Side-chain changes in a nanobody facing an acidic, proline-edged surface

The target is a DNA-binding protein from Actinomycetota, and the sequence used here may be only one domain of it. The site poses a mixed chemical problem. One part is a proline-rich stretch near the N-terminus, mostly non-polar and offering little to pair with except shape and backbone. Beside it lie helices that carry several acidic side chains, with small non-polar residues between them. A binder has to cover the greasy part while answering the negative charge next to it. The structures and the verdicts on binding below are all computed; no experiment stands behind any of them.

Target sequence: MAGPPRFLTLTDVAETLNTSSAQVYALVRRGELPAIKLGGRGQWRVEAEKLEEYIAGLYRATEEYVERHPFVDTETPDQPVVDEPEQAGEAG

Starting nanobody sequence: QVQLQESGGGLVQAGGSLRLSCAASGSGANVGFVTWYRQAPGKQREWVATMLSAGKTYYASSVEGRFTLSRDNAKNTVYLQMNSLKPEDTAVYYCNLLQDAKHYWGQGTQVTVSS

Folding the sequences together gives this model.
Amino acid sequence: MAGPPRFLTLTDVAETLNTSSAQVYALVRRGELPAIKLGGRGQWRVEAEKLEEYIAGLYRATEEYVERHPFVDTETPDQPVVDEPEQAGEAG
Amino acid sequence: QVQLQESGGGLVQAGGSLRLSCAASGSGANVGFVTWYRQAPGKQREWVATMLSAGKTYYASSVEGRFTLSRDNAKNTVYLQMNSLKPEDTAVYYCNLLQDAKHYWGQGTQVTVSS
């Protein structure tokens, strides 16, 4: 590779976030993760800086949540989160 | 205010190893998207390696297989393990953090590889 990466595939993003490509596709389609769609075949790309901005936003949201809901040792976690929603295919 | 500090440079014989550190400090600092560059005297700055926030790594072809990035989130630090060092690796090494659409730079650490 000749230089720092600029654009990532949805697979690259999924590996980066330790989640599925279907989850990343959902983030992109909901507009939560900015992306570009290349051509009519639906090749998606996420700019590395936009991914970093998205991650920074999640850190800020988590900080706000922790501030509003201080931890107590006897407290149980929230309801289980469904980690593997039904996969969405790429539009193409 | 985010601040970066590189460390771990020094003098080493060819074939040797060094581990560089890039430590971030200051309110809100988070070693996410980190890039190492190097610059030898009289030459342009050269890209070395990049780690994305969640850990995927990329390397310049000149260092791939010899250099390895890693991260310790508890210490807010990214490491560059440099093995099989060559005289051509002699340079000042800089880390760059991309956070909140801003680039932060350290002051650099000197690596000298003698033949």

Residues are numbered sequentially along each chain, not by an antibody scheme. In the starting model, the binder's Trp47, Thr50 and Tyr58 cover the target's N-terminal stretch (Met1 to Pro5), and Leu52 sits on Leu8. Lys56 forms salt bridges with the target's Asp12 and Glu15, and Ser53 hydrogen-bonds to Glu52. Ala54 rests against Thr16, while Phe33 and Leu98 lie against the helix bearing Ala48, Glu49 and Glu52. In the third CDR loop, Asp100 pairs with the target's Arg60 and Ala101 touches Glu53. This design is the first parent, and each variant below is compared with the parent of its moment.

1. For the Ser53→Lys + Lys56→Tyr variant, affinity for the target is predicted to fall relative to the parent. Both positions are in the second CDR loop. In the parent, Ser53 hydrogen-bonds to the target's Glu52 and Lys56 pairs with Asp12 and Glu15; in the variant, neither new side chain is placed dependably. A likely factor is that tyrosine has no charge to offer the two acids, but the mutations are not separated. The parent is kept.

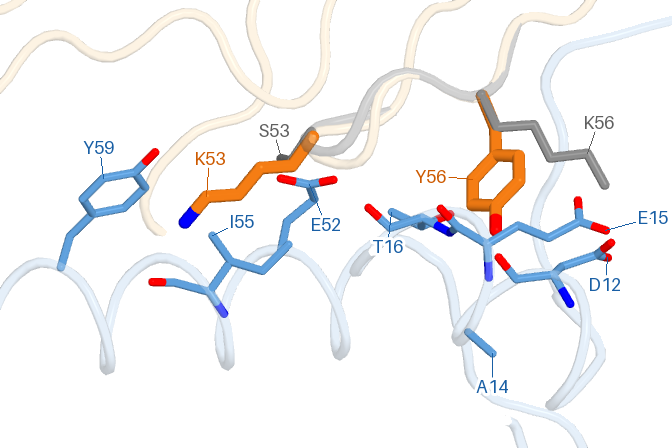
Close-up of Ser53→Lys + Lys56→Tyr, laid onto the parent's pose, with target residues Asp12, Ala14, Glu15, Thr16, Glu52, Ile55 and Tyr59. These views use one predicted model apiece and draw its polar contacts as dashes; the description keeps to bonds found in a majority of the models.

2. The interaction between the target and the Phe33→Ile variant is predicted to be unaffected. Residue 33, in the first CDR loop, lies over the target's Ala48 and Glu52. The phenylalanine ring rests on both, whereas isoleucine only grazes them. The smaller side chain gives up contact without a predicted cost, which suggests that the ring contributes little here. The parent stays in place.

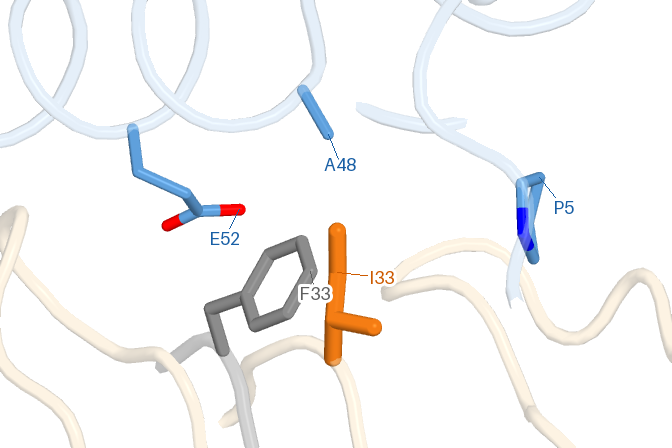
Close-up of Phe33→Ile with target residues Pro5, Ala48 and Glu52.

3. The Tyr58→Val variant shows unchanged predicted binding to the target. Tyr58, at the end of the second CDR loop, covers the target's Met1 and Pro5; Val58 keeps only Pro5. Elsewhere, the binder's Thr35 and Thr50 now touch Pro4, and Leu98 reaches Ala48. These small gains may offset the lost methionine contact, since valine is still non-polar and suits a proline. The mutation is not carried forward.

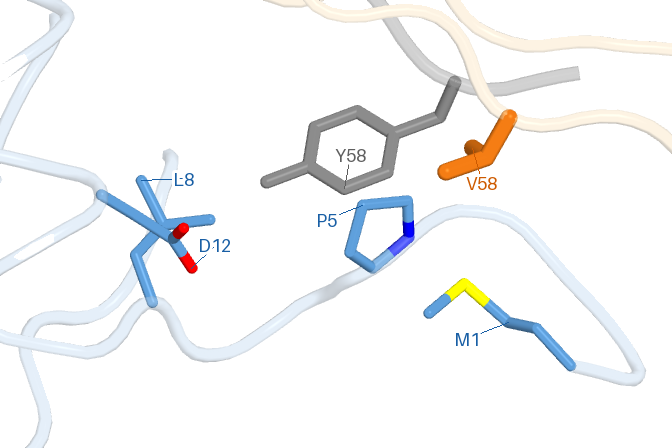
Close-up of Tyr58→Val with target residues Met1, Pro5, Leu8 and Asp12.

4. For the Asn30→Thr variant, affinity for the target is predicted to stay level with the parent. Asn30, in the first CDR loop, has only a faint contact with the target's Tyr59, and Thr30 has no lasting contact at all. With so little at stake, exchanging one small polar side chain for another would be expected to matter little. The parent keeps its asparagine.

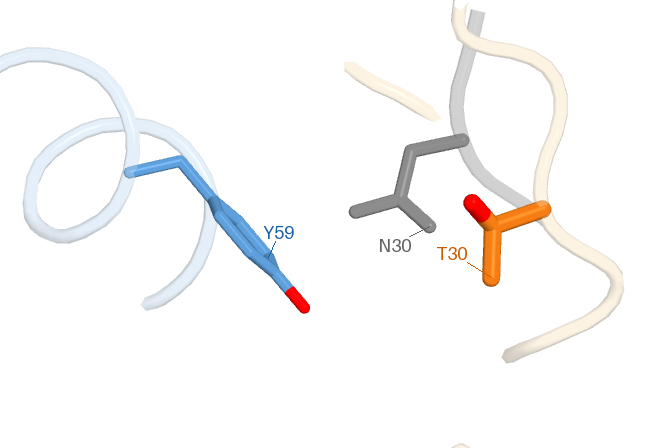
Close-up of Asn30→Thr with target residue Tyr59.

5. The interaction between the target and the Ala54→Glu + Asp100→Leu variant is predicted to suffer. In the parent, Ala54 rests on the target's Thr16 and Asp100 forms a salt bridge with Arg60. The model gives no trustworthy position for either replacement. Leucine cannot pair with an arginine, and glutamate adds negative charge beside an already acidic surface, so either mutation could plausibly do harm; the pair does not show which one does. Neither is kept.

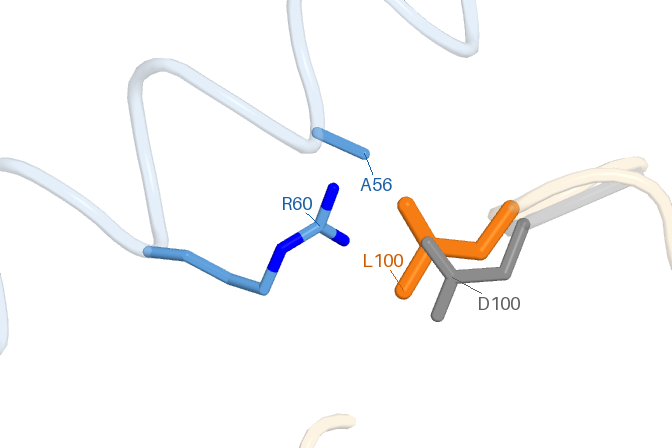
Close-up of Asp100→Leu, laid onto the parent's pose, with target residues Ala56 and Arg60.

6. The Ser53→Arg variant shows improved predicted binding to the target. Where Ser53 makes a single hydrogen bond to Glu52, Arg53 forms a salt bridge with that acid and also lies along Thr16, Glu52 and Ile55. The surroundings adjust: Ala54 moves from Thr16 to Glu15, Leu98 gains Ala48, and Phe33 loses Glu52. The benefit probably comes from a long, positively charged side chain meeting an acid while covering its neighbors. Arg53 is carried forward in the new parent.

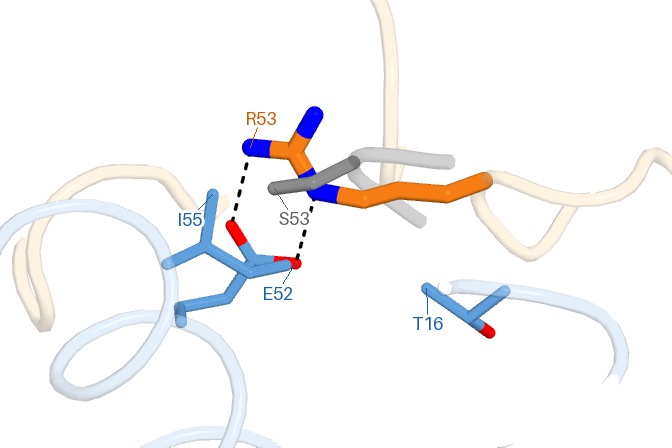
Close-up of Ser53→Arg with target residues Thr16, Glu52 and Ile55.

7. For the Leu52→Ile + Leu98→Trp variant, affinity for the target is predicted to fall sharply relative to the parent. Leu52 covers the target's Leu8 and Asp12, and Leu98, in the third CDR loop, sits among Ala48, Glu49 and Glu52. Neither replacement settles into a reliable position. Tryptophan is much bulkier than leucine and may not fit against the helix, whereas isoleucine is a modest change, but this variant alone cannot divide the blame. The parent is unchanged.

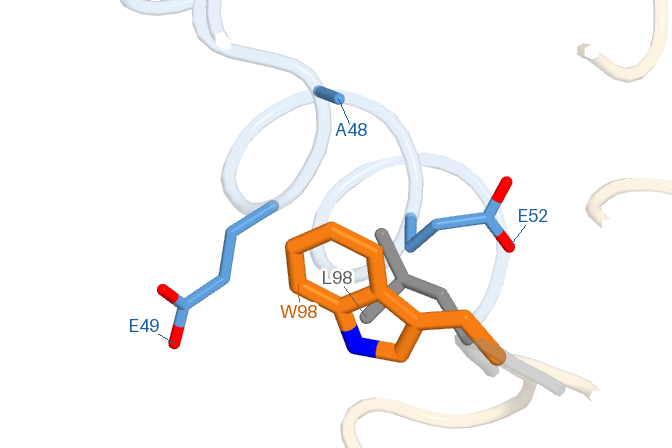
Close-up of Leu98→Trp with target residues Ala48, Glu49 and Glu52.

8. The interaction between the target and the Arg53→Lys variant is predicted to suffer badly. Arg53 holds Glu52 by a salt bridge and covers Thr16 and Ile55; for Lys53 the model offers no dependable arrangement. Both side chains are positively charged, so charge alone does not seem to be enough. Arginine's larger, flatter end group may be what lets it pair and pack at once. Arg53 remains.

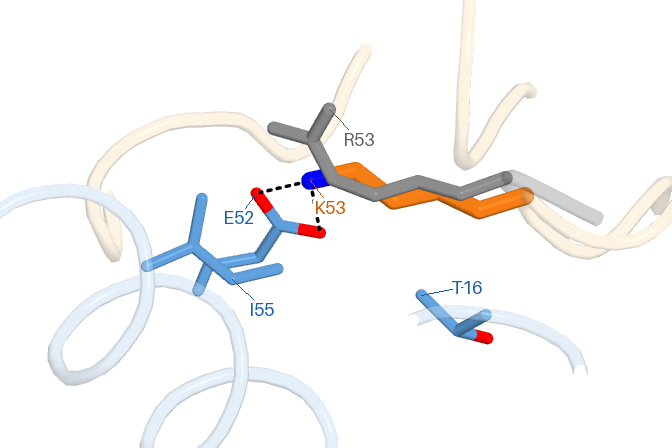
Close-up of Arg53→Lys with target residues Thr16, Glu52 and Ile55.

9. The Thr35→Tyr + Ala101→Val variant shows greatly reduced predicted binding to the target. Both parent residues make only light contact, Thr35 with the target's Pro4 and Ala101 with Glu49, Glu52 and Glu53. In the variant, the positions of Tyr35 and Val101 are both uncertain. Each new side chain is larger than the old one, so crowding is a reasonable suspicion, though which of them causes it is unresolved. The parent is retained.

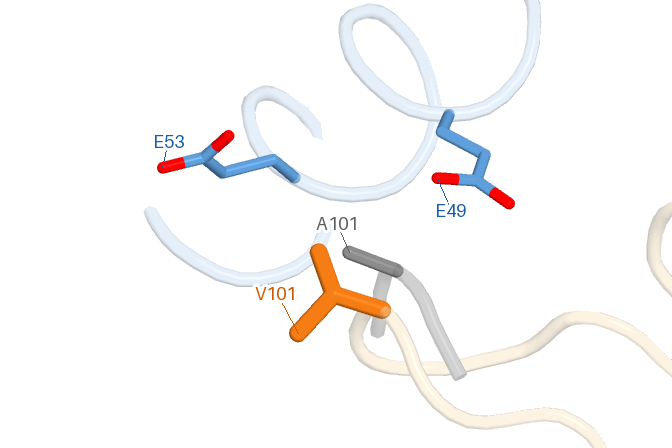
Close-up of Ala101→Val with target residues Glu49 and Glu53.

10. For the Tyr58→Lys + Asp100→Asn variant, affinity for the target is predicted to fall relative to the parent. Lys58 keeps the contact with Pro5 but loses Met1, and Asn100 stays against Ala56 just as Asp100 does. The contacts explain little: Tyr58→Val also gives up Met1, with no predicted loss. Both mutations alter charge, which may matter, but their effects cannot be told apart. Neither is adopted.

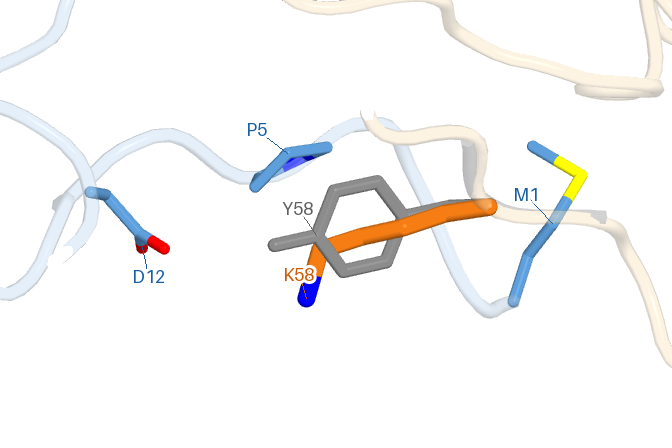
Close-up of Tyr58→Lys with target residues Met1, Pro5 and Asp12.

11. The interaction between the target and the Thr35→Asp variant is predicted to suffer. Residue 35 brushes the target's Pro4 before and after the mutation, so the contact itself does not account for the drop. A plausible reason is that aspartate brings a negative charge to a spot beside a non-polar proline, where nothing is seen to balance it. Thr35 stays.

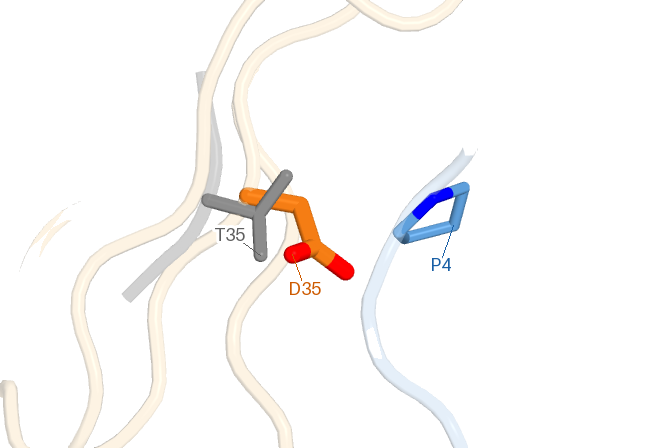
Close-up of Thr35→Asp with target residue Pro4.

12. The Phe33→Tyr + Ala101→Pro variant shows improved predicted binding to the target. Tyr33 still lies on Ala48, as Phe33 does, and its side chain adds a hydrogen bond to the backbone of the target's Pro5. Pro101 rests firmly on Glu53, where Ala101 has only light contact with Glu49, Glu52 and Glu53. Tyrosine's hydroxyl gives it a polar option that phenylalanine lacks, but the two mutations arrive together and the gain belongs to the pair. Both pass into the new parent.

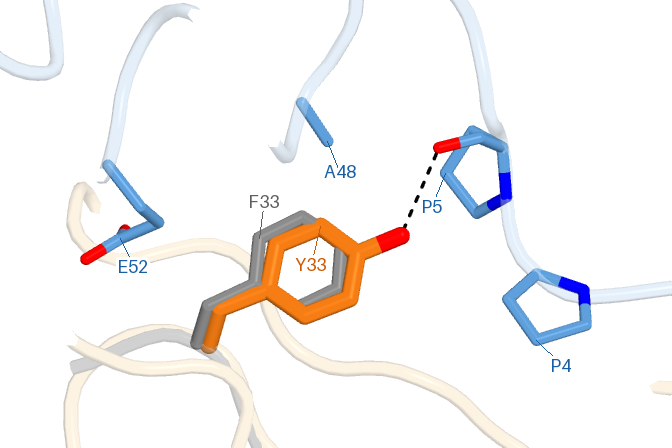
Close-up of Phe33→Tyr with target residues Pro4, Pro5, Ala48 and Glu52.

13. For the Leu52→Ile variant, affinity for the target is predicted to rise relative to the parent. Leu52 covers Leu8; Ile52 covers Leu8 and reaches Asp12 as well. Next to it, Ala54 shifts from Glu15 to Asp12, and Asp100 loses its contact with Ala56. Isoleucine is as non-polar as leucine but differently branched, and that shape may suit this spot better. The same mutation appears earlier beside Leu98→Trp in a variant that falls sharply, which points suspicion toward the tryptophan, although the parent then was different. Ile52 is carried forward.

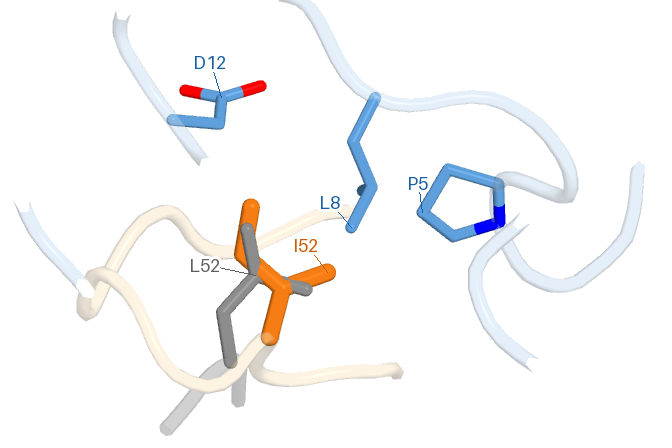
Close-up of Leu52→Ile with target residues Pro5, Leu8 and Asp12.

14. The interaction between the target and the Asp100→Arg variant is predicted to suffer badly. Asp100 only skims the target's Glu52 and Ala56, and Arg100 does the same, while Ala54 gains Glu15. A positive charge near glutamates might look favorable, yet no salt bridge forms. The listed contacts do not explain so large a loss. Asp100 remains in the parent.

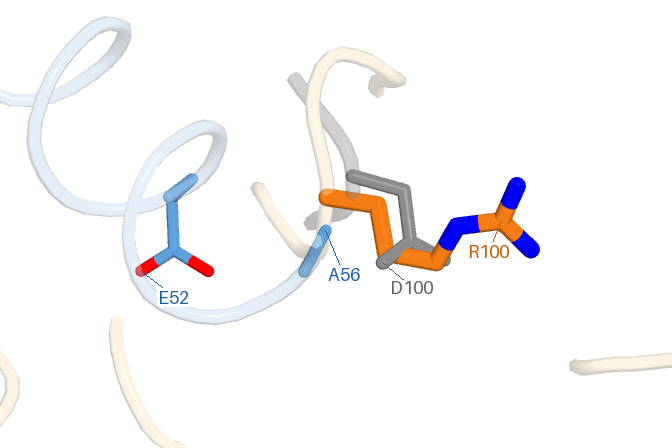
Close-up of Asp100→Arg with target residues Glu52 and Ala56.

15. The Ile52→Leu + Tyr58→Glu variant shows reduced predicted binding to the target. Leu52 keeps Leu8 but loses Asp12, while Glu58 still touches Pro5, as Tyr58 does. Thr50 loses Pro4, and Ala54 moves from Asp12 back to Glu15. Since Ile52→Leu undoes a mutation that is favored on its own, it may account for some of the fall; the share due to Glu58 is unknown. The parent is kept.

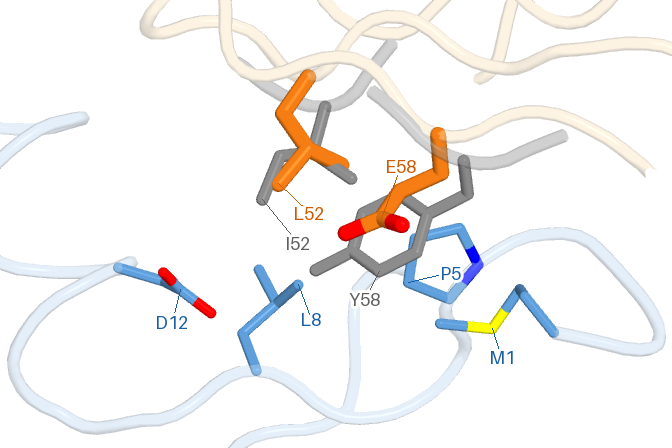
Close-up of Ile52→Leu + Tyr58→Glu with target residues Met1, Pro5, Leu8 and Asp12.

16. For the Asn30→Thr + Asp100→Arg variant, affinity for the target is predicted to fall sharply relative to the parent. Residue 30 has no steady contact with the target in either form. Arg100, by contrast, now lies on Glu52 and Glu53 and forms a salt bridge with Glu53. Even so, the prediction is poor, as it is for Asp100→Arg alone, so the added ion pair evidently does not make up for whatever is lost. Neither mutation is kept.

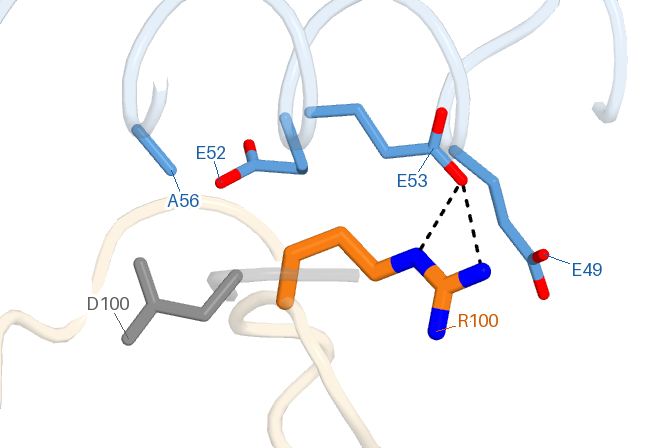
Close-up of Asp100→Arg, from the variant that also carries Asn30→Thr, with target residues Glu49, Glu52, Glu53 and Ala56.

17. The interaction between the target and the Asp100→Lys variant is predicted to suffer badly. Lys100 has the same slight contact with Glu52 and Ala56 as Asp100, and the only recorded loss is that of Ala54 against Asp12. That seems too small to explain the result. Lysine and arginine share a positive charge, so the charge itself may be unwelcome here, for reasons the contacts do not reveal. Asp100 stays.

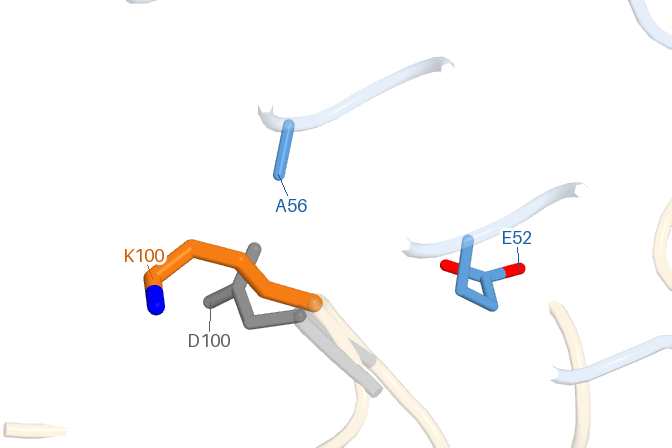
Close-up of Asp100→Lys with target residues Glu52 and Ala56.

18. The Gln99→Phe variant shows unchanged predicted binding to the target. Gln99, in the third CDR loop, only brushes Glu52, and Phe99 does likewise. The aromatic ring finds no new partner, which fits the flat result. Gln99 is retained, and the parent from variant 13 is the best design overall.

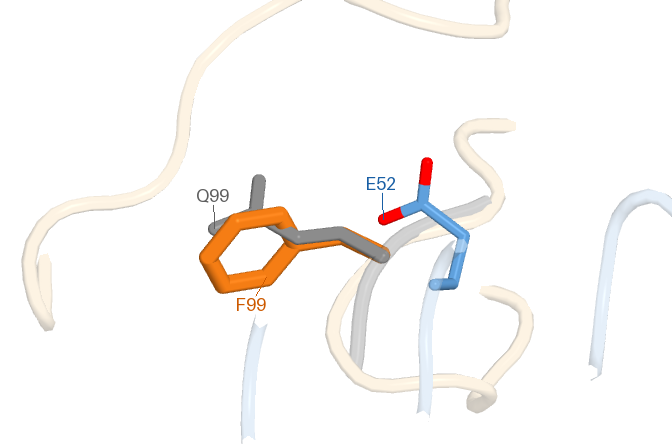
Close-up of Gln99→Phe with target residue Glu52.

The final design differs from the starting nanobody by Phe33→Tyr, Leu52→Ile, Ser53→Arg and Ala101→Pro. It is predicted to bind far better than the start, with moderate confidence in its modelled interface.

Final nanobody sequence: QVQLQESGGGLVQAGGSLRLSCAASGSGANVGYVTWYRQAPGKQREWVATMIRAGKTYYASSVEGRFTLSRDNAKNTVYLQMNSLKPEDTAVYYCNLLQDPKHYWGQGTQVTVSS

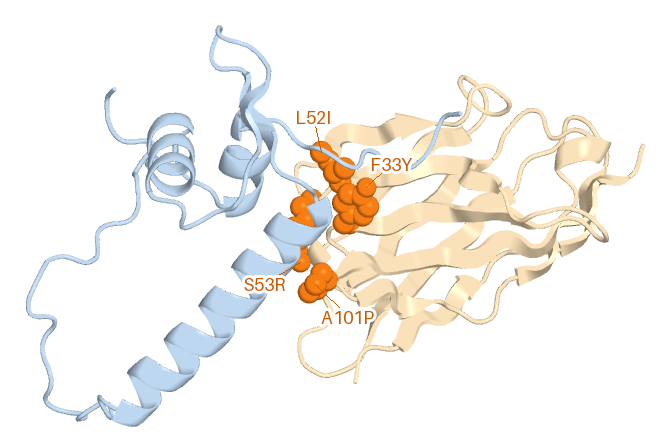
The whole final complex, with the target in pale blue, the binder in pale orange and the side chains that differ from the start as orange spheres.

What this target wants from a binder, as far as the predictions go, is non-polar cover over its N-terminal stretch and a well-chosen positive charge at its acidic helices. Position 53 carries the clearest lesson. Arginine is favored over serine and over lysine, apparently because it both pairs with the target's Glu52 and covers Thr16 and Ile55. Lys56 supplies the other salt bridge, to Asp12, and is best left alone, although its only replacement, tyrosine, is tested alongside another mutation.

Position 52 needs a branched non-polar side chain against Leu8, with isoleucine favored over leucine. At position 33 the predictions favor tyrosine, which lies on Ala48 and reaches the backbone of Pro5, and at position 101 they favor proline; these two are tested only together, so their separate worth is open. Leu98 fits among Ala48, Glu49 and Glu52, and tryptophan there is suspect but not proven harmful. Trp47, Thr50 and His103 also touch the target in the final model and are never varied.

Position 58 accepts valine as readily as tyrosine, so a non-polar contact with Pro5 seems sufficient; lysine and glutamate appear there only in pairs that lose. Positions 30 and 99 tolerate the single changes tried and offer little leverage.

The predictions advise against a positive charge at position 100, even where it reaches a glutamate, and against aspartate at position 35. Asparagine and leucine at position 100, and glutamate at position 54, also appear only in losing pairs, so the cautious choice is to keep Asp100 and Ala54. The broader lesson is that an acidic surface does not reward positive charge everywhere: its position and the shape of the side chain that carries it appear to matter just as much.